User: The target is the hydrogenase maturation nickel metallochaperone HypA, from the Parcubacteria group.

Target sequence: MHDLHAADLILKLVLSKANENKLLAVKKIVLELGSVIEHGAAINPDNLAFNIKLLARSTPARNAEIVIKPAAGNSWKLAEIEGD

Starting binder: STEAALDRLEEFDPELADDVRQLIESNGWTVELTTRVRFDADEDDDDEDYTYTRTFRLFDPNGNLRGTIIAVESRSDDDVERYIEFDLDDDDDD

Predicted structure:
């Protein structure tokens, strides 16, 4: 399981926030990831990061560093973006 | 670009932006801006709560960092709080 659904939602949110904040490029994405269940299994942070990078290839976030912090609970949260 | 960065600083503090513009023009310095947006609300809230940190780095013509201006803007509901911190290089190396 490649966790593509969560990666897609996260990338769309990142790009929306970047546009709202007039960032032409996203250099860093910080996520907080709890025990999110997708297709019967908890999302693996490394797989999530890989899928976000894959989906971001044709976007302003194509070169972003992705940092995933563990979190309590059963959800994910976009904590921070950095760009110019 | 230096001009875009100064425009952002002017929106925050026009008098400081004028002083910085004069400083960089007199010395041939450049300004580099990095914007960090931290989202302070959890996923259940609107995205009205945020902290923007704009870091302006001033470089001399040789590429040496001569100063940093950090402009912070925080929004919470209808309130906006603003704060500037700066650390400009002075000649006193004691």
């Amino acid at each position: 399981m490649h966790d593509l659904h969560a990666a897609d939602l996260i990338l769309k949110l990142v790009l929306s926030k970047a546009n709202e904040n007039k960032l032409l490029a996203v250099k860093k994405i910080v996520l907080e990831l709890g025990s999110v269940i997708e297709h019967g299994a908890a999302i693996n942070p490394d797989n999530l990061a890989f899928n976000i990078k894959l989906l971001a290839r044709s976007t302003p976030a194509r070169n972003a560093e992705i940092v995933i912090k563990p979190a309590a609970g059963n959800s994910w949260k976009l904590a921070e973006i950095e760009g110019d | 670009s230096t001009e875009a960065a100064l425009d952002r600083l002017e929106e925050f503090d026009p008098e400081l932006a004028d002083d910085v513009r004069q400083l960089i023009e007199s010395n041939g310095w450049t300004v580099e801006l990095t914007t960090r947006v931290r989202f302070d609300a959890d996923e259940d809230d609107d995205d009205e709560d945020y902290t923007y940190t704009r870091t302006f780095r001033l470089f001399d013509p040789n590429g040496n960092l001569r100063g940093t201006i950090i402009a912070v803007e925080s929004r919470s509901d209808d309130d906006v709080e603003r704060y500037i911190e700066f650390d400009l290089d002075d000649d006193d190396d004691d």

Advisor: Every structure and binding outcome here is computed by a model, not measured.

User: Should I prioritize the binder mutant T35S, V37P, E43V, Y52W? T35 and V37 pair backbones with target G83 and I81, Y52 hydrogen-bonds to target N21, and E43 has no lasting contact.

Advisor: No, predicted binding falls, so the starting binder remains the parent sequence. The model cannot place the mutant reliably. Proline lacks the amide hydrogen used in strand pairing, making V37P a suspect, though it isn't tested alone.

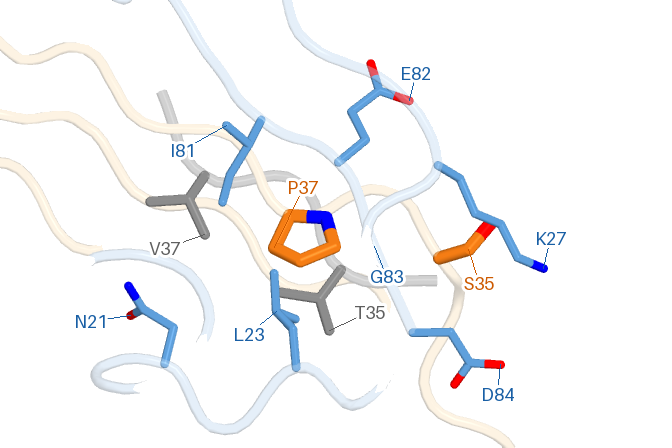
V37P and T35S near target L23, I81 and G83, with old side chains gray, new ones orange and target residues blue. Only one of the repeated predictions is pictured each time, with dashes for its possible hydrogen bonds; the description keeps to bonds found in a majority of the models.

User: Does D47E strengthen the hold? D47, in a loop, forms a salt bridge with target K17 but lies near the like charge of target E20.

Advisor: No, predicted binding stays roughly where it was, and the parent sequence stands. E47 makes no lasting contact, suggesting that the bridge contributes little overall.

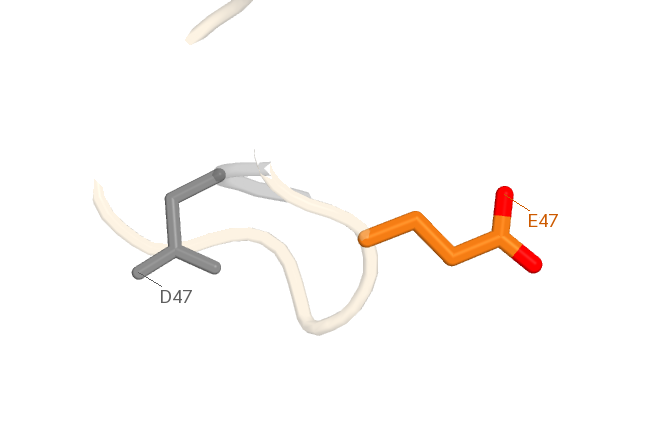
D47E, with the old binder overlaid on the new pose and no target residue close enough to draw.

User: Is L33N, T34Q, V37Y, F39E worse than the parent sequence? Along the binder's first strand, L33 grazes target D84, T34 meets target E82, V37 rests on target N21 and I81, and F39 lies against target K17 and L78 through I81.

Advisor: Yes, it is predicted to be worse and is dropped. No dependable complex emerges. Trading a well-packed ring for a charge at 39 may hurt, as may added bulk at 37.

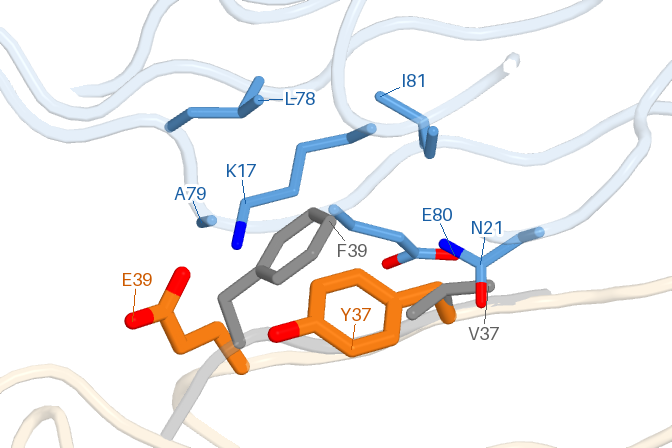
F39E and V37Y with target K17, N21 and L78 through I81.

User: Would I regret ordering L33P, R38F, D42H, D47K? L33 brushes target D84, R38 target A79 and E80, and D42 target K77, while D47 bridges to target K17.

Advisor: Probably; expected binding worsens, so it is set aside. The pose is uncertain. Proline could distort the strand, and K47 could repel target K17, but the effects can't be separated.

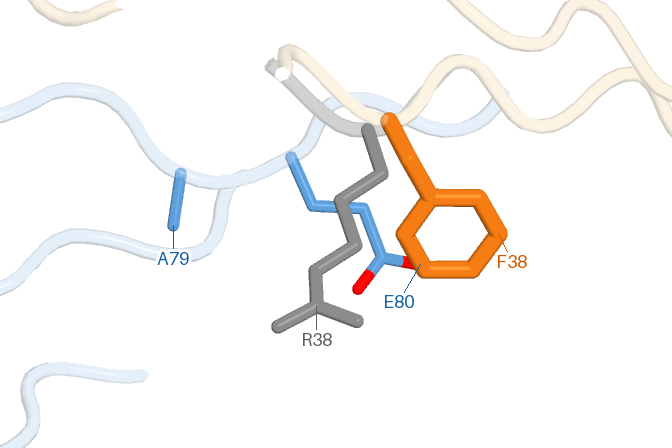
R38F beside target A79 and E80.

User: What do R36G and V37Y do to affinity? R36 forms salt bridges with target E80 and E82, and V37 sits against target N21 and I81.

Advisor: They reduce predicted affinity and are not kept. The model finds no convincing arrangement. Glycine removes a positive charge and probably loosens the strand, while tyrosine may not fit where valine does.

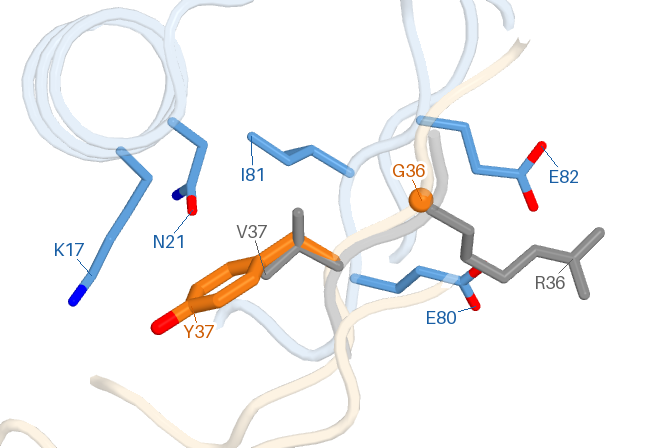
V37Y and R36G with target N21, E80, I81 and E82.

User: Should T35Y with F39K be a priority? T35 leans on target L23, and F39 covers target K17 and L78 through I81.

Advisor: No, modelled binding falls, and the parent sequence stays. With no trustworthy pose, I can only infer that lysine is a poor substitute for a ring beside target K17, itself positive. Y35 could also contribute.

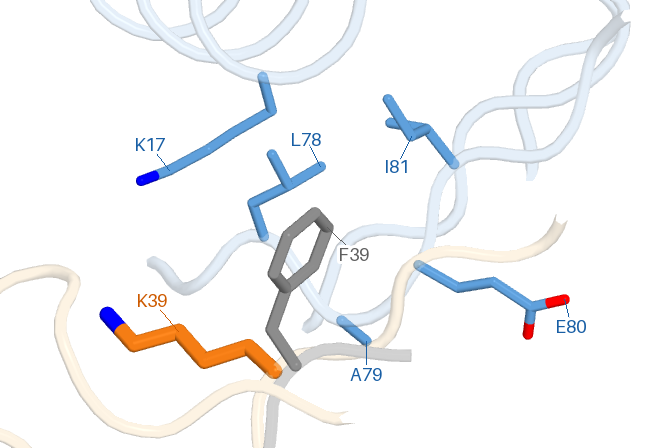
F39K with target K17 and L78 through I81.

User: Do V37Y, R38I, F39I and D40E tighten the grip? V37 and F39 both pack against target I81, R38 skims target A79 and E80, and D40 skims target K77.

Advisor: No, predicted binding weakens, so they are discarded. The placement is again unreliable. Every mutant with V37Y has lost ground, which fits crowding there, though other replacements always accompany it.

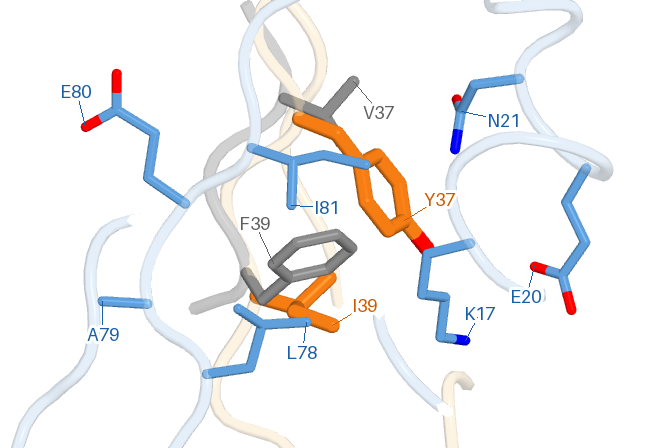
F39I and V37Y with target K17, N21, L78 and I81.

User: Is A4R worse than the parent sequence? A4, in the binder's first helix, has no consistent contact with the target.

Advisor: No, it is predicted to be better and becomes the parent sequence. R4 hydrogen-bonds to the backbone of target K22 and lies against target L24. Arginine's reach apparently adds an anchor outside the paired strand, even though binder R36 loses its bridge to target E80.

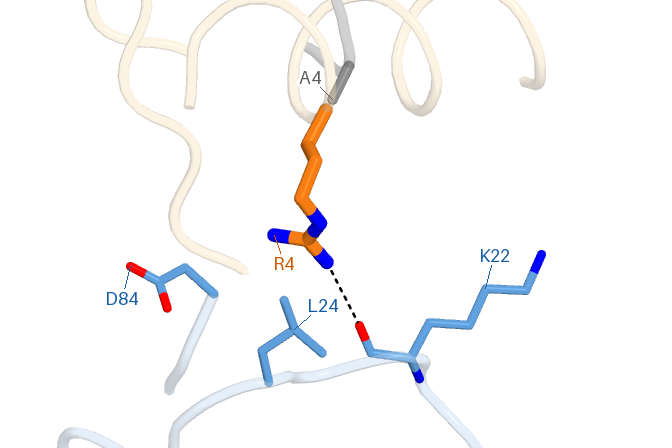
A4R with target K22, L24 and D84.

User: Would I regret V37T with R38Q? V37 contacts target N21 and I81, and R38 now forms a salt bridge with target E80.

Advisor: Probably; computed binding gets worse, and neither is retained. T37 keeps the backbone pairing and hydrogen-bonds to target N21, but stops packing against target I81. Q38 loses the bridge. New bonds from binder D40 and A41 to target K77 and L78 evidently don't compensate.

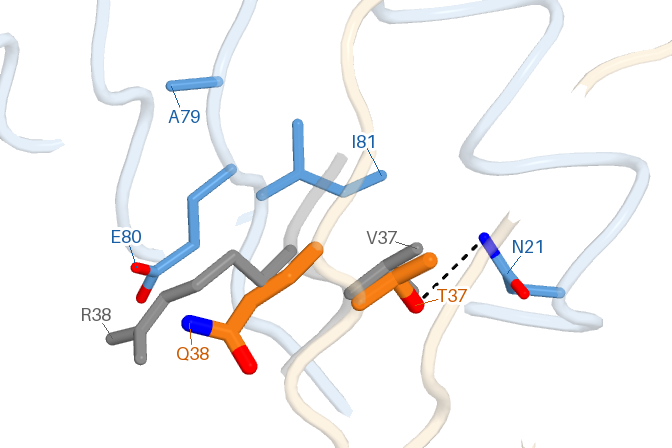
V37T and R38Q with target N21, A79, E80 and I81.

User: How do T35A and R36A affect affinity? T35 touches target L23 and pairs with target G83, while R36 rests against target E80.

Advisor: They reduce predicted affinity sharply, so the parent sequence is unchanged. No credible pose remains. Two neighboring alanines remove side-chain contacts and may make the strand less stable.

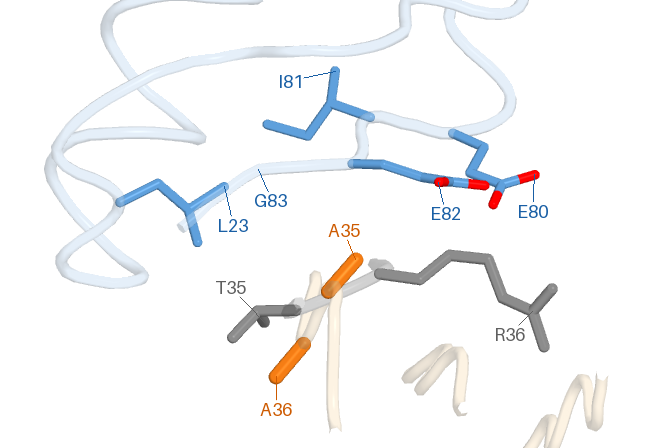
T35A and R36A with target L23, E80 and G83.

User: Should I prioritize R38K, which alters the residue bridging to target E80?

Advisor: There is no particular reason; predicted binding is about the same, and R38 stays. K38 touches target E80 without a salt bridge, while binder R36 bridges to target E80 and E82. The neighboring arginine seems able to take over.

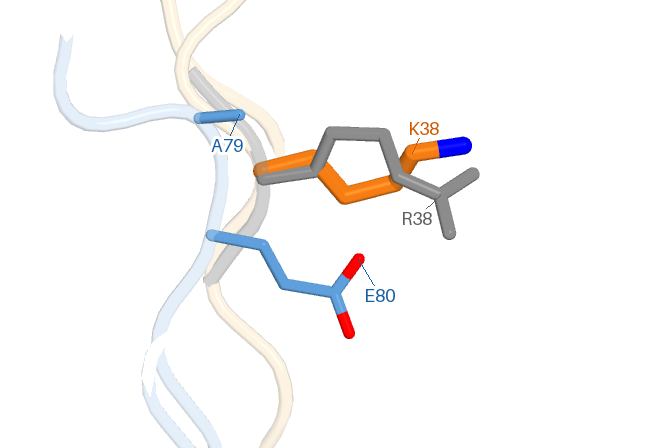
R38K beside target A79 and E80.

User: Do R4K, R38G, F39Y and D47I strengthen binding? R4 holds target K22 and L24, R38 bridges to target E80, F39 spans target K17 and L78 through E80, and D47 grazes target K17.

Advisor: No, predicted binding is far weaker, and the mutant is dropped. The model cannot settle on a complex. Both the helix anchor and the strand change, so even the modest-looking R4K and F39Y can't be judged individually.

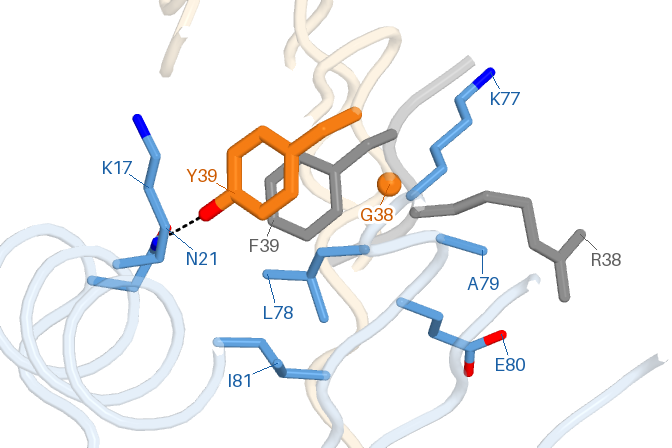
F39Y and R38G with target K17 and K77 through I81.

User: Is R4E with F39L worse than the parent sequence? R4 bonds to the backbone of target K22, and F39 covers target K17 and L78 through E80.

Advisor: Yes, it is modelled as worse and goes no further. E4 cannot donate that hydrogen bond and only brushes target L24. L39 still pairs with target A79 but packs only against target L78. Either loss could matter, despite a new backbone bond from binder A41 to target L78.

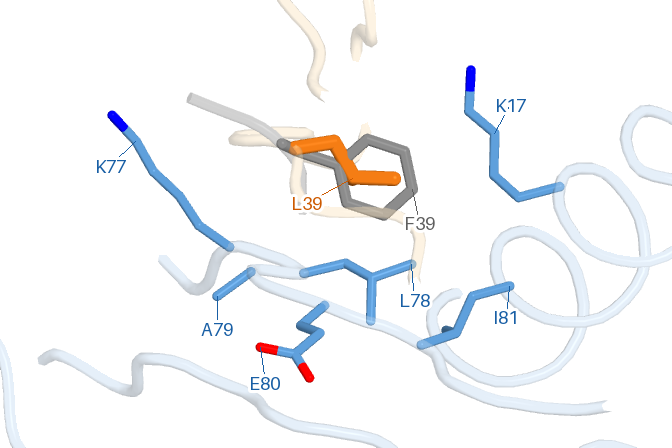
F39L with target K17 and K77 through I81.

User: Would I regret D47G with Y52R? D47 lightly touches target K17, and Y52, on the second strand, rests against target N21 and hydrogen-bonds to it.

Advisor: No, predicted binding improves greatly, making this the parent sequence. R52 keeps a hydrogen bond to target N21, and G47 still grazes target K17. Binder R54 now bonds to the backbone of target N21, and binder R8 meets target K22. The binder may settle closer around the end of that target helix, but neither replacement can take sole credit.

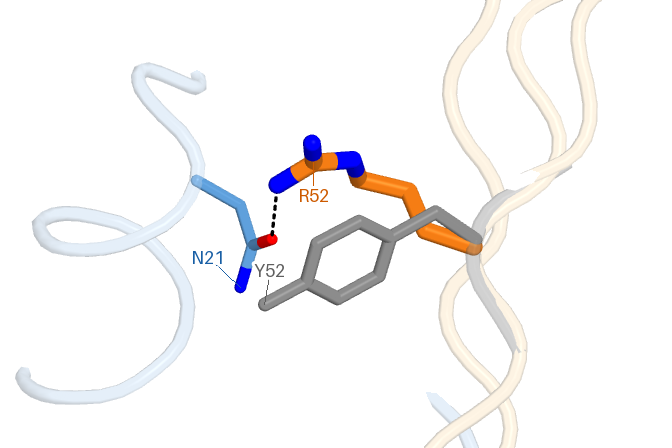
Y52R beside target N21.

User: What do D19E, T35A, A41P and Y83S do to affinity? Binder D19 and Y83 have no regular target contacts, T35 touches target L23 and pairs with target G83, and A41 meets target K77.

Advisor: They raise predicted affinity, and all enter the parent sequence. A35 loses target L23 but keeps the backbone pairing. P41 adds a backbone hydrogen bond to target K77, perhaps by stiffening the loop, and binder R52 now nestles against target N21. Contacts explain no role for E19 or S83. Since A35 is tolerated here, R36A looks likelier behind the earlier double-alanine loss, although the surrounding sequence differs.

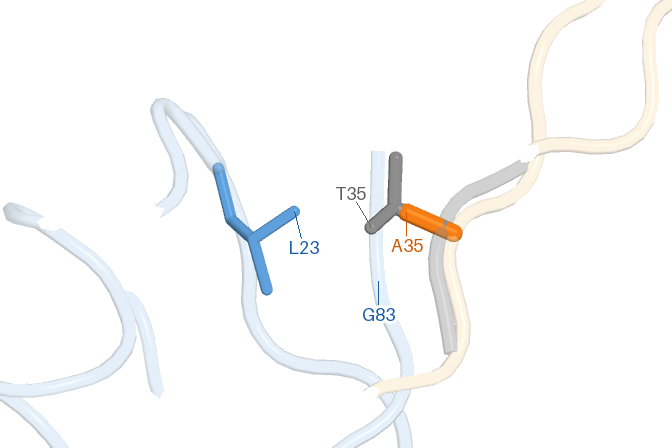
T35A with target L23 and G83.

User: Should I prioritize L33E, R38M, F39L, R52S? L33 skims target G83 and D84, R38 bridges to target E80, F39 covers target K17 and L78 through I81, and R52 holds target N21.

Advisor: No, expected binding falls steeply, so none is adopted. M38 cannot form the bridge, L39 again packs only against target L78, and S52 keeps its hydrogen bond but loses its packing. E33 sits near target D84, another acid. Binder R36 picks up target E80, and binder G47 and Y50 reach target K17, apparently without making up the losses.

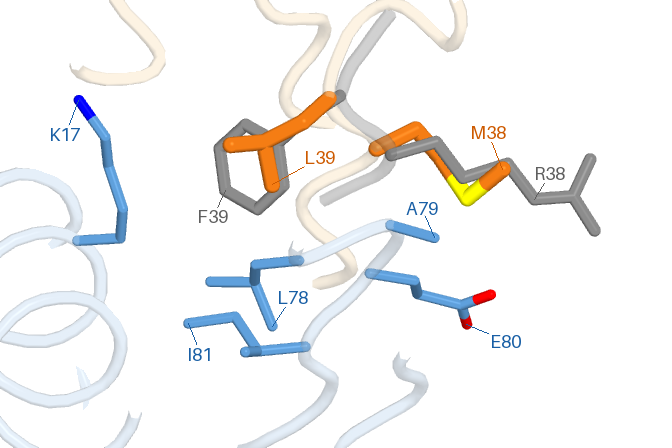
F39L and R38M with target K17 and L78 through I81.

User: Do R4Y, R8Q, A35H and R38K strengthen the hold? R4 grips target K22 and L24, R8 touches target K22 despite their like charges, A35 pairs with target G83, and R38 bridges to target E80.

Advisor: No, predicted binding is much weaker, and the parent sequence stays. Y4 keeps target L24 but loses the hydrogen bond, Q8 disengages, and H35 gains target L23. Binder R36 again takes over the bridging from position 38, while binder R52 and R54 lose contacts with target N21. R38K alone was neutral in an earlier parent, so the loosening around target N21 and K22 is the likelier cause.

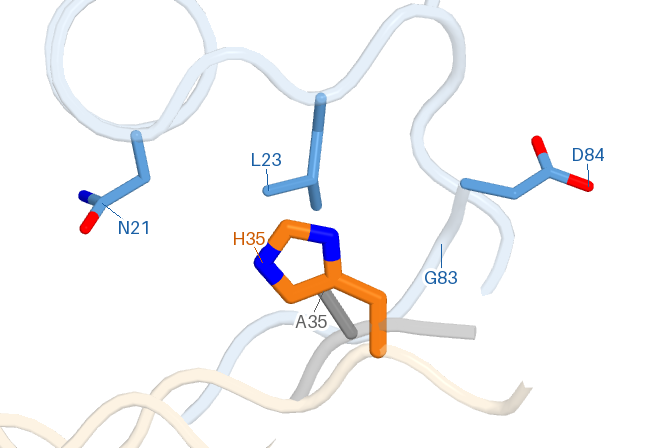
A35H with target N21, L23, G83 and D84.

User: Which design is best overall, and what does this target want?

Advisor: The best carries A4R, D19E, T35A, A41P, D47G, Y52R and Y83S. It has a confidently modelled interface and is predicted to bind far better than the starting binder.

Final sequence: STERALDRLEEFDPELADEVRQLIESNGWTVELTARVRFDPDEDDDGEDYTRTRTFRLFDPNGNLRGTIIAVESRSDDDVERSIEFDLDDDDDD

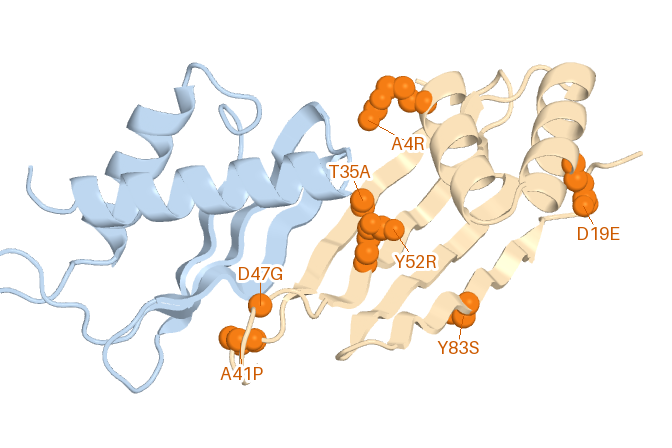
The whole final complex, with the target pale blue, the binder pale orange and side chains that differ from the start as orange spheres.

The predictions favor a binder strand whose positions 35, 37 and 39 pair backbones with target G83, I81 and A79. Alanine suffices at 35, while 37 suits a compact hydrophobic valine and 39 a broadly packing phenylalanine. Arginines at 36 and 38 complement the acidic target E80 and E82, with lysine tolerated at 38. Proline fits the loop at 41, beside target K77.

They also favor long hydrogen-bond donors around target N21 and K22: arginine at binder position 4, the only gain shown in isolation, and at 52 and 54. Binder R8 and E11 add contacts with target K22, the latter through a salt bridge, and glycine is acceptable at 47.

The predictions argue against proline or glycine in the pairing strand, bulky or polar residues at 37, replacing F39, and giving up R4 or R52, though these cautions all come from mutants with several replacements.